# Changing a nanobody's side chains against a bacterial nucleoid-associated protein

The target is the nucleoid-associated protein GDI3467/Gdia_2910 from Gluconacetobacter diazotrophicus.

Target sequence: MKNLAGLMKQATQMQARMEEMQSKLEGMTIEGSAGAGMVHVTLNGKGDMKAVKIDPKLADPAEMEMLQDLIVAACADARKLLDERASEEMKKVTGGMNLPAGLKFPF

The site has a nonpolar part, formed by a strand-and-loop segment (Ala34, Gly35, Ala36, Met38) and the helical residues Leu58, Met66, Leu70 and Ala73. Its charges are mostly negative: Asp55, Glu63, Glu65 and Asp69, set against the positive Lys57.

The binder is a nanobody with this starting sequence: QLQLVESGGGLVQAGGSMRLSCAASGFTSIRFVGWHRQAPGKQRELVAKIFKDDTDYDDSVKGRFTISRDNTKNTVYLQMNSLKVEDTAVYYCAALERGKGPIKDYWGQGTQVTVSS

Residues are numbered sequentially along each chain, not by an antibody scheme. All structures and outcomes here are computed predictions, untested by experiment. Each step changes the best binder so far, called the incumbent.

## Step 1: Arg31 to Trp, Phe32 to His, Asp105 to Phe

Changing Arg31 to Trp, Phe32 to His and Asp105 to Phe gives a predicted loss. In the incumbent's CDR1, Arg31 forms a salt bridge with target Glu63 and lies against target Met66, while Phe32 meets target Met38. In CDR3, Asp105 touches target Ala34 and hydrogen-bonds to the backbone of target Gly35. The variant cannot be placed reliably, so the cause is unclear, and the starting design stays.

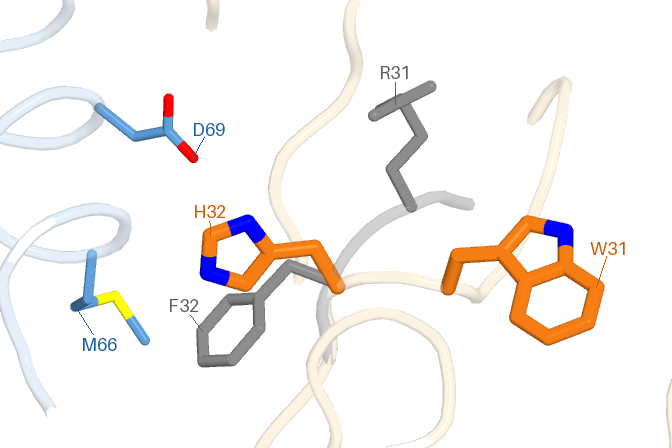
Phe32 to His and Arg31 to Trp near target Met66 and Asp69, with the old binder laid onto the new pose, old side chains gray, new ones orange and target residues blue. In every panel, a dashed line is a polar contact in that particular model; the text goes by what most predictions agree on, which may be fewer bonds.

## Step 2: Phe32 to Tyr, Lys49 to Leu, Ile103 to Val

With Phe32 to Tyr, Lys49 to Leu and Ile103 to Val, the binder scores about level with the incumbent, which stays. Before the change, Phe32 and CDR2's Lys49 touch target Met38, Lys49 pairs with target Asp55, and CDR3's Ile103 rests on target Asp69. Leucine cannot form that salt bridge, but the new pose is too uncertain to show whether anything compensates.

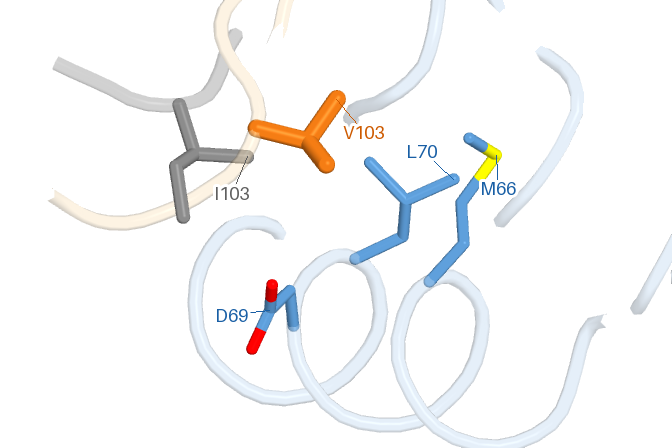
Ile103 to Val near target Met66, Asp69 and Leu70, with the old binder laid onto the new pose.

## Step 3: Asp105 to Ser

Asp105 to Ser alone leaves predicted binding about unchanged and is not kept. Serine is small and polar and could in principle hydrogen-bond to target Gly35 as aspartate does, though no dependable pose shows this. The result suggests that the negative charge here is dispensable.

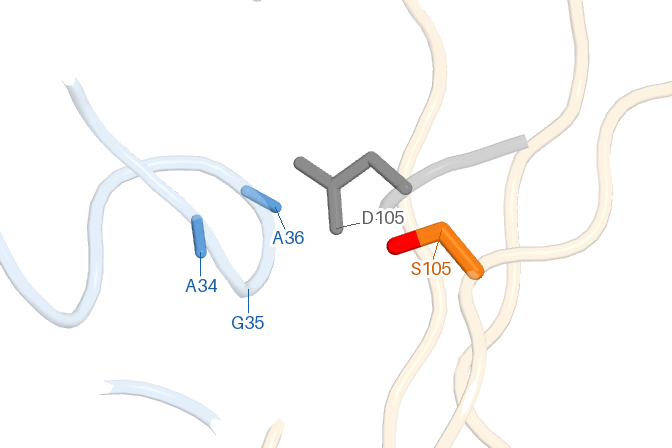
Asp105 to Ser beside target Ala34, Gly35 and Ala36.

## Step 4: Asp54 to Glu, Asp105 to Asn

Together, Asp54 to Glu and Asp105 to Asn are predicted to diminish binding, and both are dropped. Asp54, in CDR2, lies against target Lys57. Glutamate lengthens that side chain, while asparagine removes the charge beside target Gly35. Even conservative changes can evidently cost something, although the uncertain pose leaves the reason open.

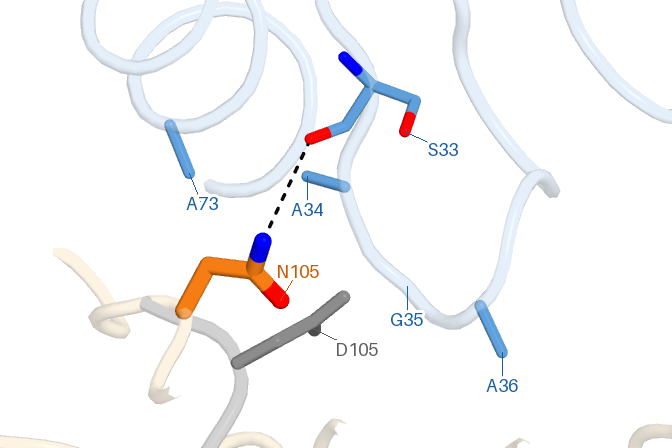
Asp105 to Asn among target Ser33, Ala34, Gly35, Ala36 and Ala73.

## Step 5: Phe51 to Gly

Phe51 to Gly scores below the incumbent and is discarded. This CDR2 ring nestles among target Met38, Lys57, Leu58 and Glu63. The variant's placement is unreliable, but glycine removes the whole side chain and loosens the backbone, so lost packing is a likely explanation.

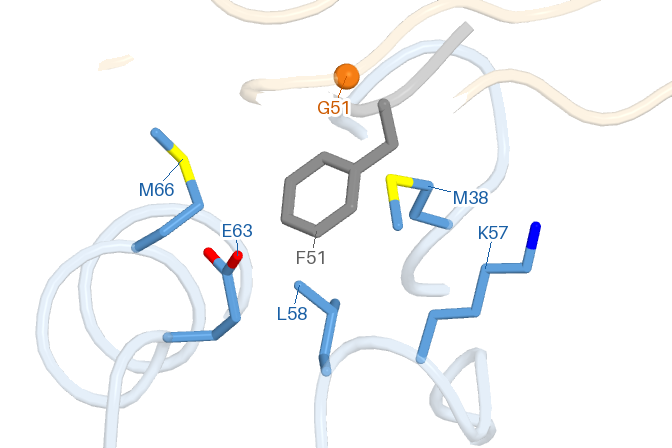
Phe51 to Gly with target Met38, Lys57, Leu58, Glu63 and Met66.

## Step 6: Leu96 to Phe

Leu96 to Phe brings a predicted gain and becomes the incumbent. At this CDR3 position, leucine touches target Met66 and Leu70. Phenylalanine keeps both and also reaches target Gly35 and Asp69. As the only change, it earns the credit, probably because the larger ring better fills the space between the target's loop and helix.

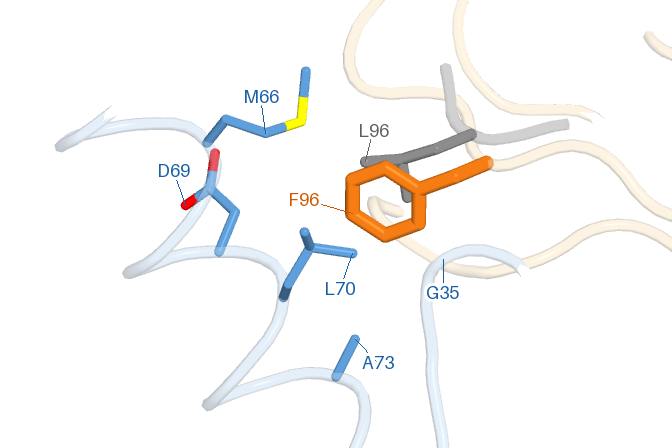
Leu96 to Phe with target Gly35, Met66, Asp69, Leu70 and Ala73.

## Step 7: Val33 to Met, Glu97 to Ile

Val33 to Met with Glu97 to Ile makes little predicted difference, so the incumbent stands. Neither position, in CDR1 and CDR3 respectively, holds a steady target contact before or after. Elsewhere, binder Ile103 gains contact with target Val72, while the losses include binder Lys49's salt bridge to target Asp55. These shifts may roughly cancel.

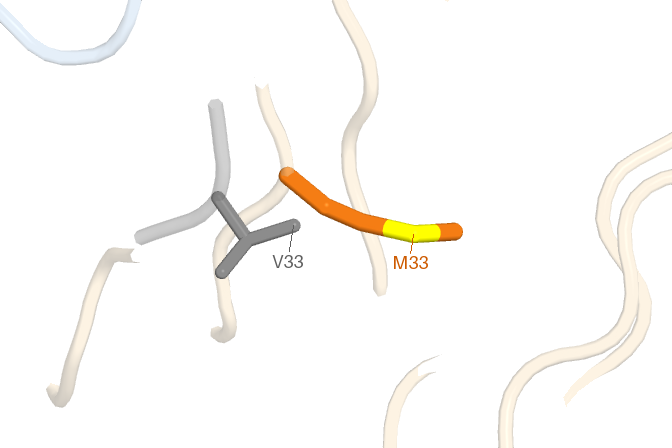
Val33 to Met, with no target residue near enough to draw.

## Step 8: Phe96 to Ile, Asp105 to Trp

Phe96 to Ile and Asp105 to Trp produce a large predicted loss and are rejected. The binder gives up the ring spanning target Gly35, Met66, Asp69 and Leu70, and puts a bulky indole where aspartate bonded to the target's backbone. Poorer filling or crowding could be responsible, but there is no trustworthy pose to decide.

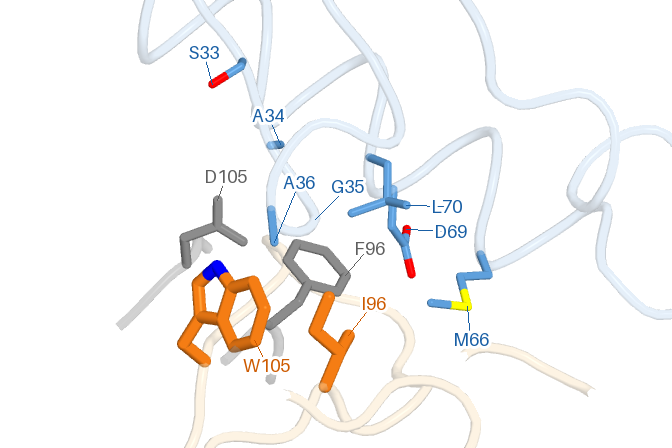
Phe96 to Ile and Asp105 to Trp near target Ser33 through Ala36, Met66, Asp69 and Leu70.

## Step 9: Phe51 to Asn, Phe96 to Asn, Asp105 to Met

The combination of Phe51 to Asn, Phe96 to Asn and Asp105 to Met scores below the incumbent and is set aside. Small polar amides replace rings that cover target Met38, Leu58, Met66 and Leu70, and methionine cannot reproduce aspartate's hydrogen bonding. Reduced nonpolar packing is plausible, though the new contacts are unresolved.

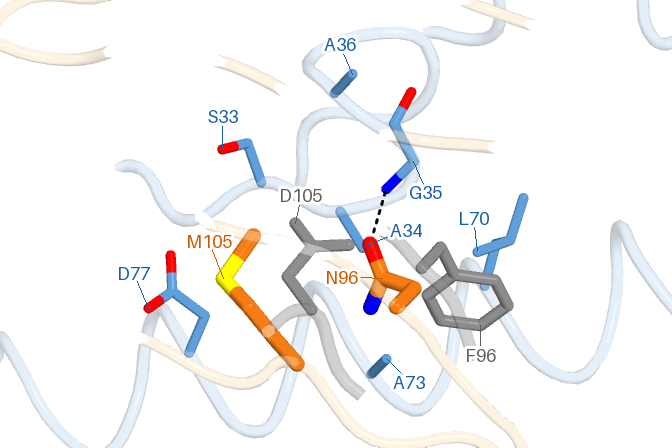
Phe96 to Asn and Asp105 to Met near target Ser33 through Ala36, Leu70, Ala73 and Asp77.

## Step 10: Asp54 to Gln, Phe96 to Tyr

Asp54 to Gln with Phe96 to Tyr is probably a predicted loss, and the incumbent remains. Gln54 still touches target Lys57. Tyr96 keeps target Leu70 and hydrogen-bonds to target Asp69, but no longer lies against target Gly35 or Met66. Binder Arg98 also leaves that methionine. The new hydrogen bond may not repay the lost packing.

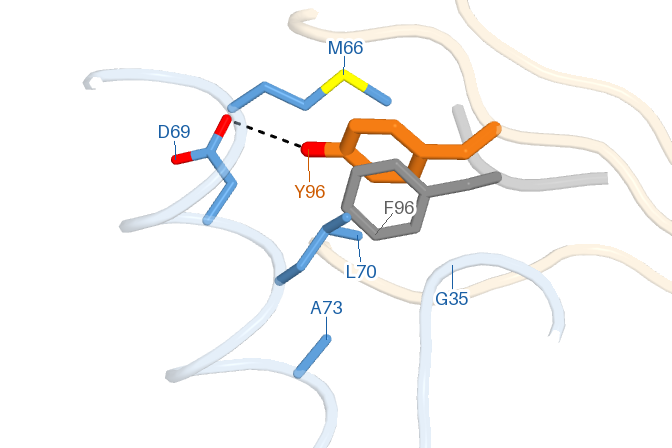
Phe96 to Tyr with target Gly35, Met66, Asp69, Leu70 and Ala73.

## Step 11: Gly34 to Tyr, Arg98 to Tyr

Changing Gly34 to Tyr and Arg98 to Tyr yields neither a predicted gain nor a loss, and is not adopted. In CDR1, Tyr34 settles against target Ala36, which glycine only grazed. In CDR3, Tyr98 retains arginine's packing but loses its salt bridges to target Glu65 and Asp69. Among other shifts, binder Asp54 pairs with target Lys57 and binder Asp105 releases the target loop. The new contacts may simply offset those lost.

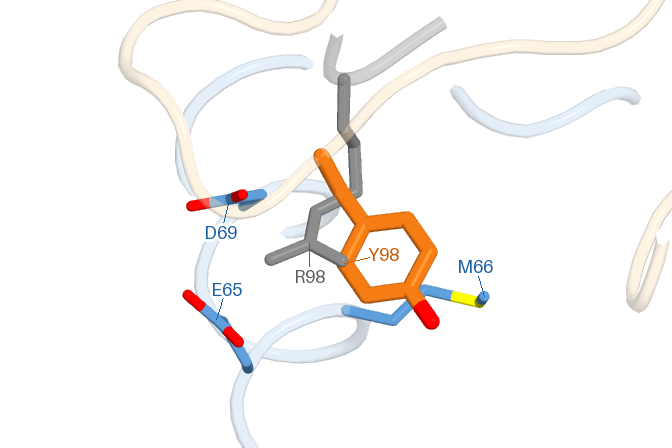
Arg98 to Tyr beside target Glu65, Met66 and Asp69.

## Step 12: Phe32 to Tyr, Val33 to Met, Gly101 to Arg

Phe32 to Tyr, Val33 to Met and Gly101 to Arg are predicted to boost binding greatly, and all enter the incumbent. CDR3's Gly101 had no steady contact, whereas Arg101 forms salt bridges with target Glu65 and Asp69. Tyr32 keeps target Met38 and exchanges target Gly35, Met66 and Leu70 for Ala36. Met33 makes no lasting contact.

Binder Phe96, Ile103 and Trp107 gain target Met38, Leu70 and Ala36 respectively, while binder Arg98 loses contacts, including its bridge to target Glu65. Arg101 is a tempting explanation, since it complements the acidic helix and its companions each appeared in neutral steps, but no variant isolates it.

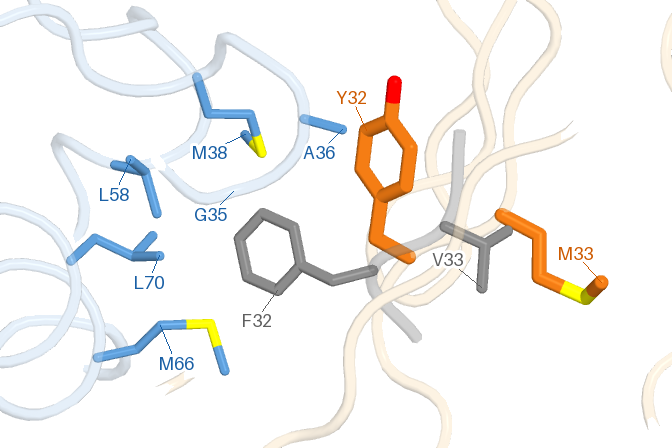
Phe32 to Tyr and Val33 to Met with target Gly35, Ala36, Met38, Leu58, Met66 and Leu70.

## Step 13: Phe96 to Asp, Asp105 to Leu

Phe96 to Asp with Asp105 to Leu scores about the same as the incumbent and is not retained. Asp96 only brushes target Met66, giving up the ring's broad packing. Leu105 rests on target Gly35 and Ala36 without aspartate's backbone hydrogen bonds. New links from binder Lys52 to the backbone of target Lys57, and from binder Arg98 to target Glu63, may compensate, but the contacts do not fully explain this tolerance.

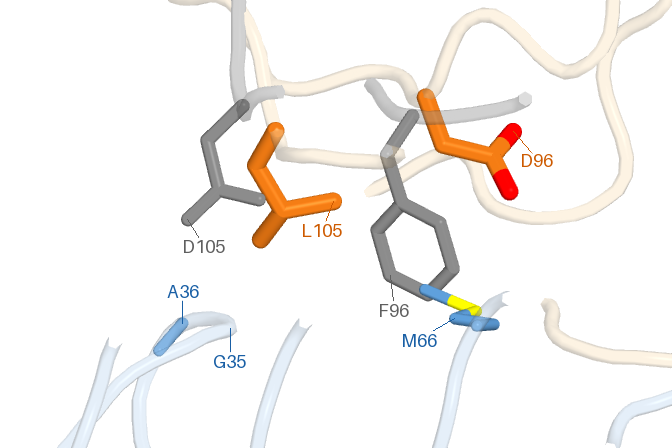
Asp105 to Leu and Phe96 to Asp near target Gly35, Ala36 and Met66, with the old binder laid onto the new pose.

## Step 14: Asp54 to Ala, Ile103 to Leu

Asp54 to Ala and Ile103 to Leu are predicted to diminish binding, so neither is kept. Leu103 touches target Asp69 and Leu70 just as isoleucine does. Ala54, however, loses target Lys57, and binder Lys52 loses a salt bridge with target Asp60. That points toward CDR2 as the source, without proving it.

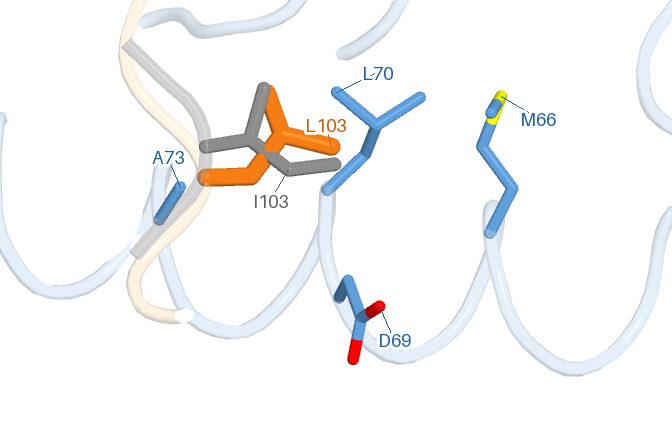
Ile103 to Leu with target Met66, Asp69, Leu70 and Ala73.

## Step 15: Phe51 to Tyr, Thr55 to Gln

With Phe51 to Tyr and Thr55 to Gln, the binder scores above the incumbent and replaces it. Tyr51 still sits among target Met38, Lys57, Leu58 and Glu63, losing target Met66 but adding a hydrogen bond to that glutamate. Also in CDR2, Thr55 skimmed target Lys57, and Gln55 has no steady contact. A hydrogen bond added with most packing intact is the likelier cause, though the changes are not tested separately.

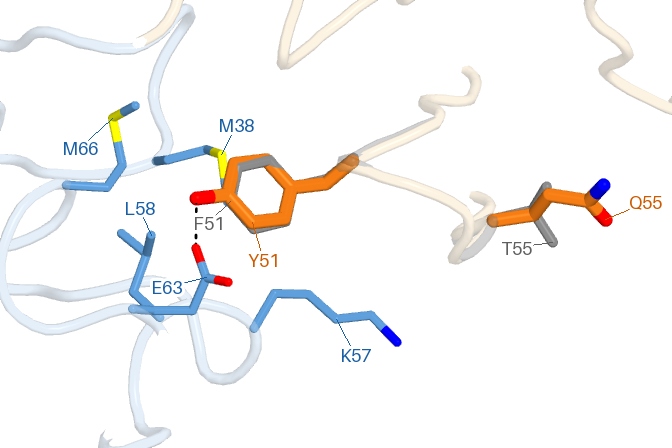
Phe51 to Tyr and Thr55 to Gln with target Met38, Lys57, Leu58, Glu63 and Met66.

## The resulting design

The best design carries Leu96 to Phe from step 6; Phe32 to Tyr, Val33 to Met and Gly101 to Arg from step 12; and Phe51 to Tyr and Thr55 to Gln from step 15. It scores far above the start, and its interface is predicted with moderate confidence.

Final sequence: QLQLVESGGGLVQAGGSMRLSCAASGFTSIRYMGWHRQAPGKQRELVAKIYKDDQDYDDSVKGRFTISRDNTKNTVYLQMNSLKVEDTAVYYCAAFERGKRPIKDYWGQGTQVTVSS

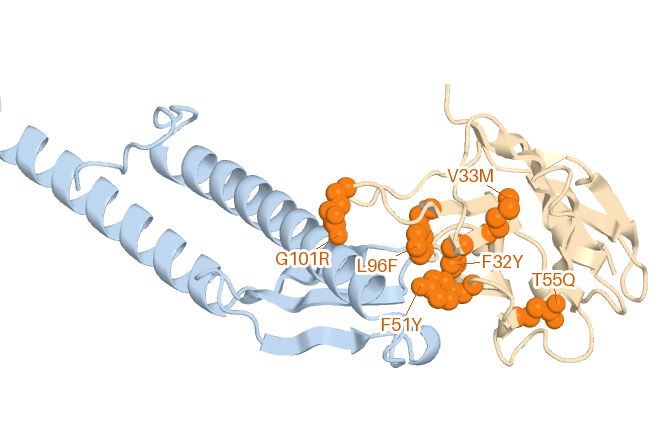
The whole final complex, with the target pale blue, the binder pale orange and side chains that differ from the start as orange spheres.

## What this target wants from a binder

The predictions favor aromatic side chains over the target's nonpolar surface. Binder position 51 suits a ring against target Met38 and Leu58, with tyrosine also bonding to target Glu63. At binder position 96, phenylalanine is favored over leucine against target Met66 and Leu70, although aspartate is tolerated alongside Leu105 in a later design. Binder Tyr32, His36 and Trp107 cover target Ala36.

Around this packing, the predictions favor positive charges facing the target's acids: binder Arg101 toward Glu65 and Asp69, binder Arg31 and Lys52 toward Glu63, and binder Lys49 toward Asp55, though that last bridge appears dispensable.

They argue against stripping the ring from binder position 51 and, more tentatively, against replacing binder Asp54, whose substitutions all come in losing or probably losing pairs. Binder position 105 tolerates serine, and leucine in one combination, but no replacement accompanies a predicted gain, and aromatic rings there appear only in predicted losses.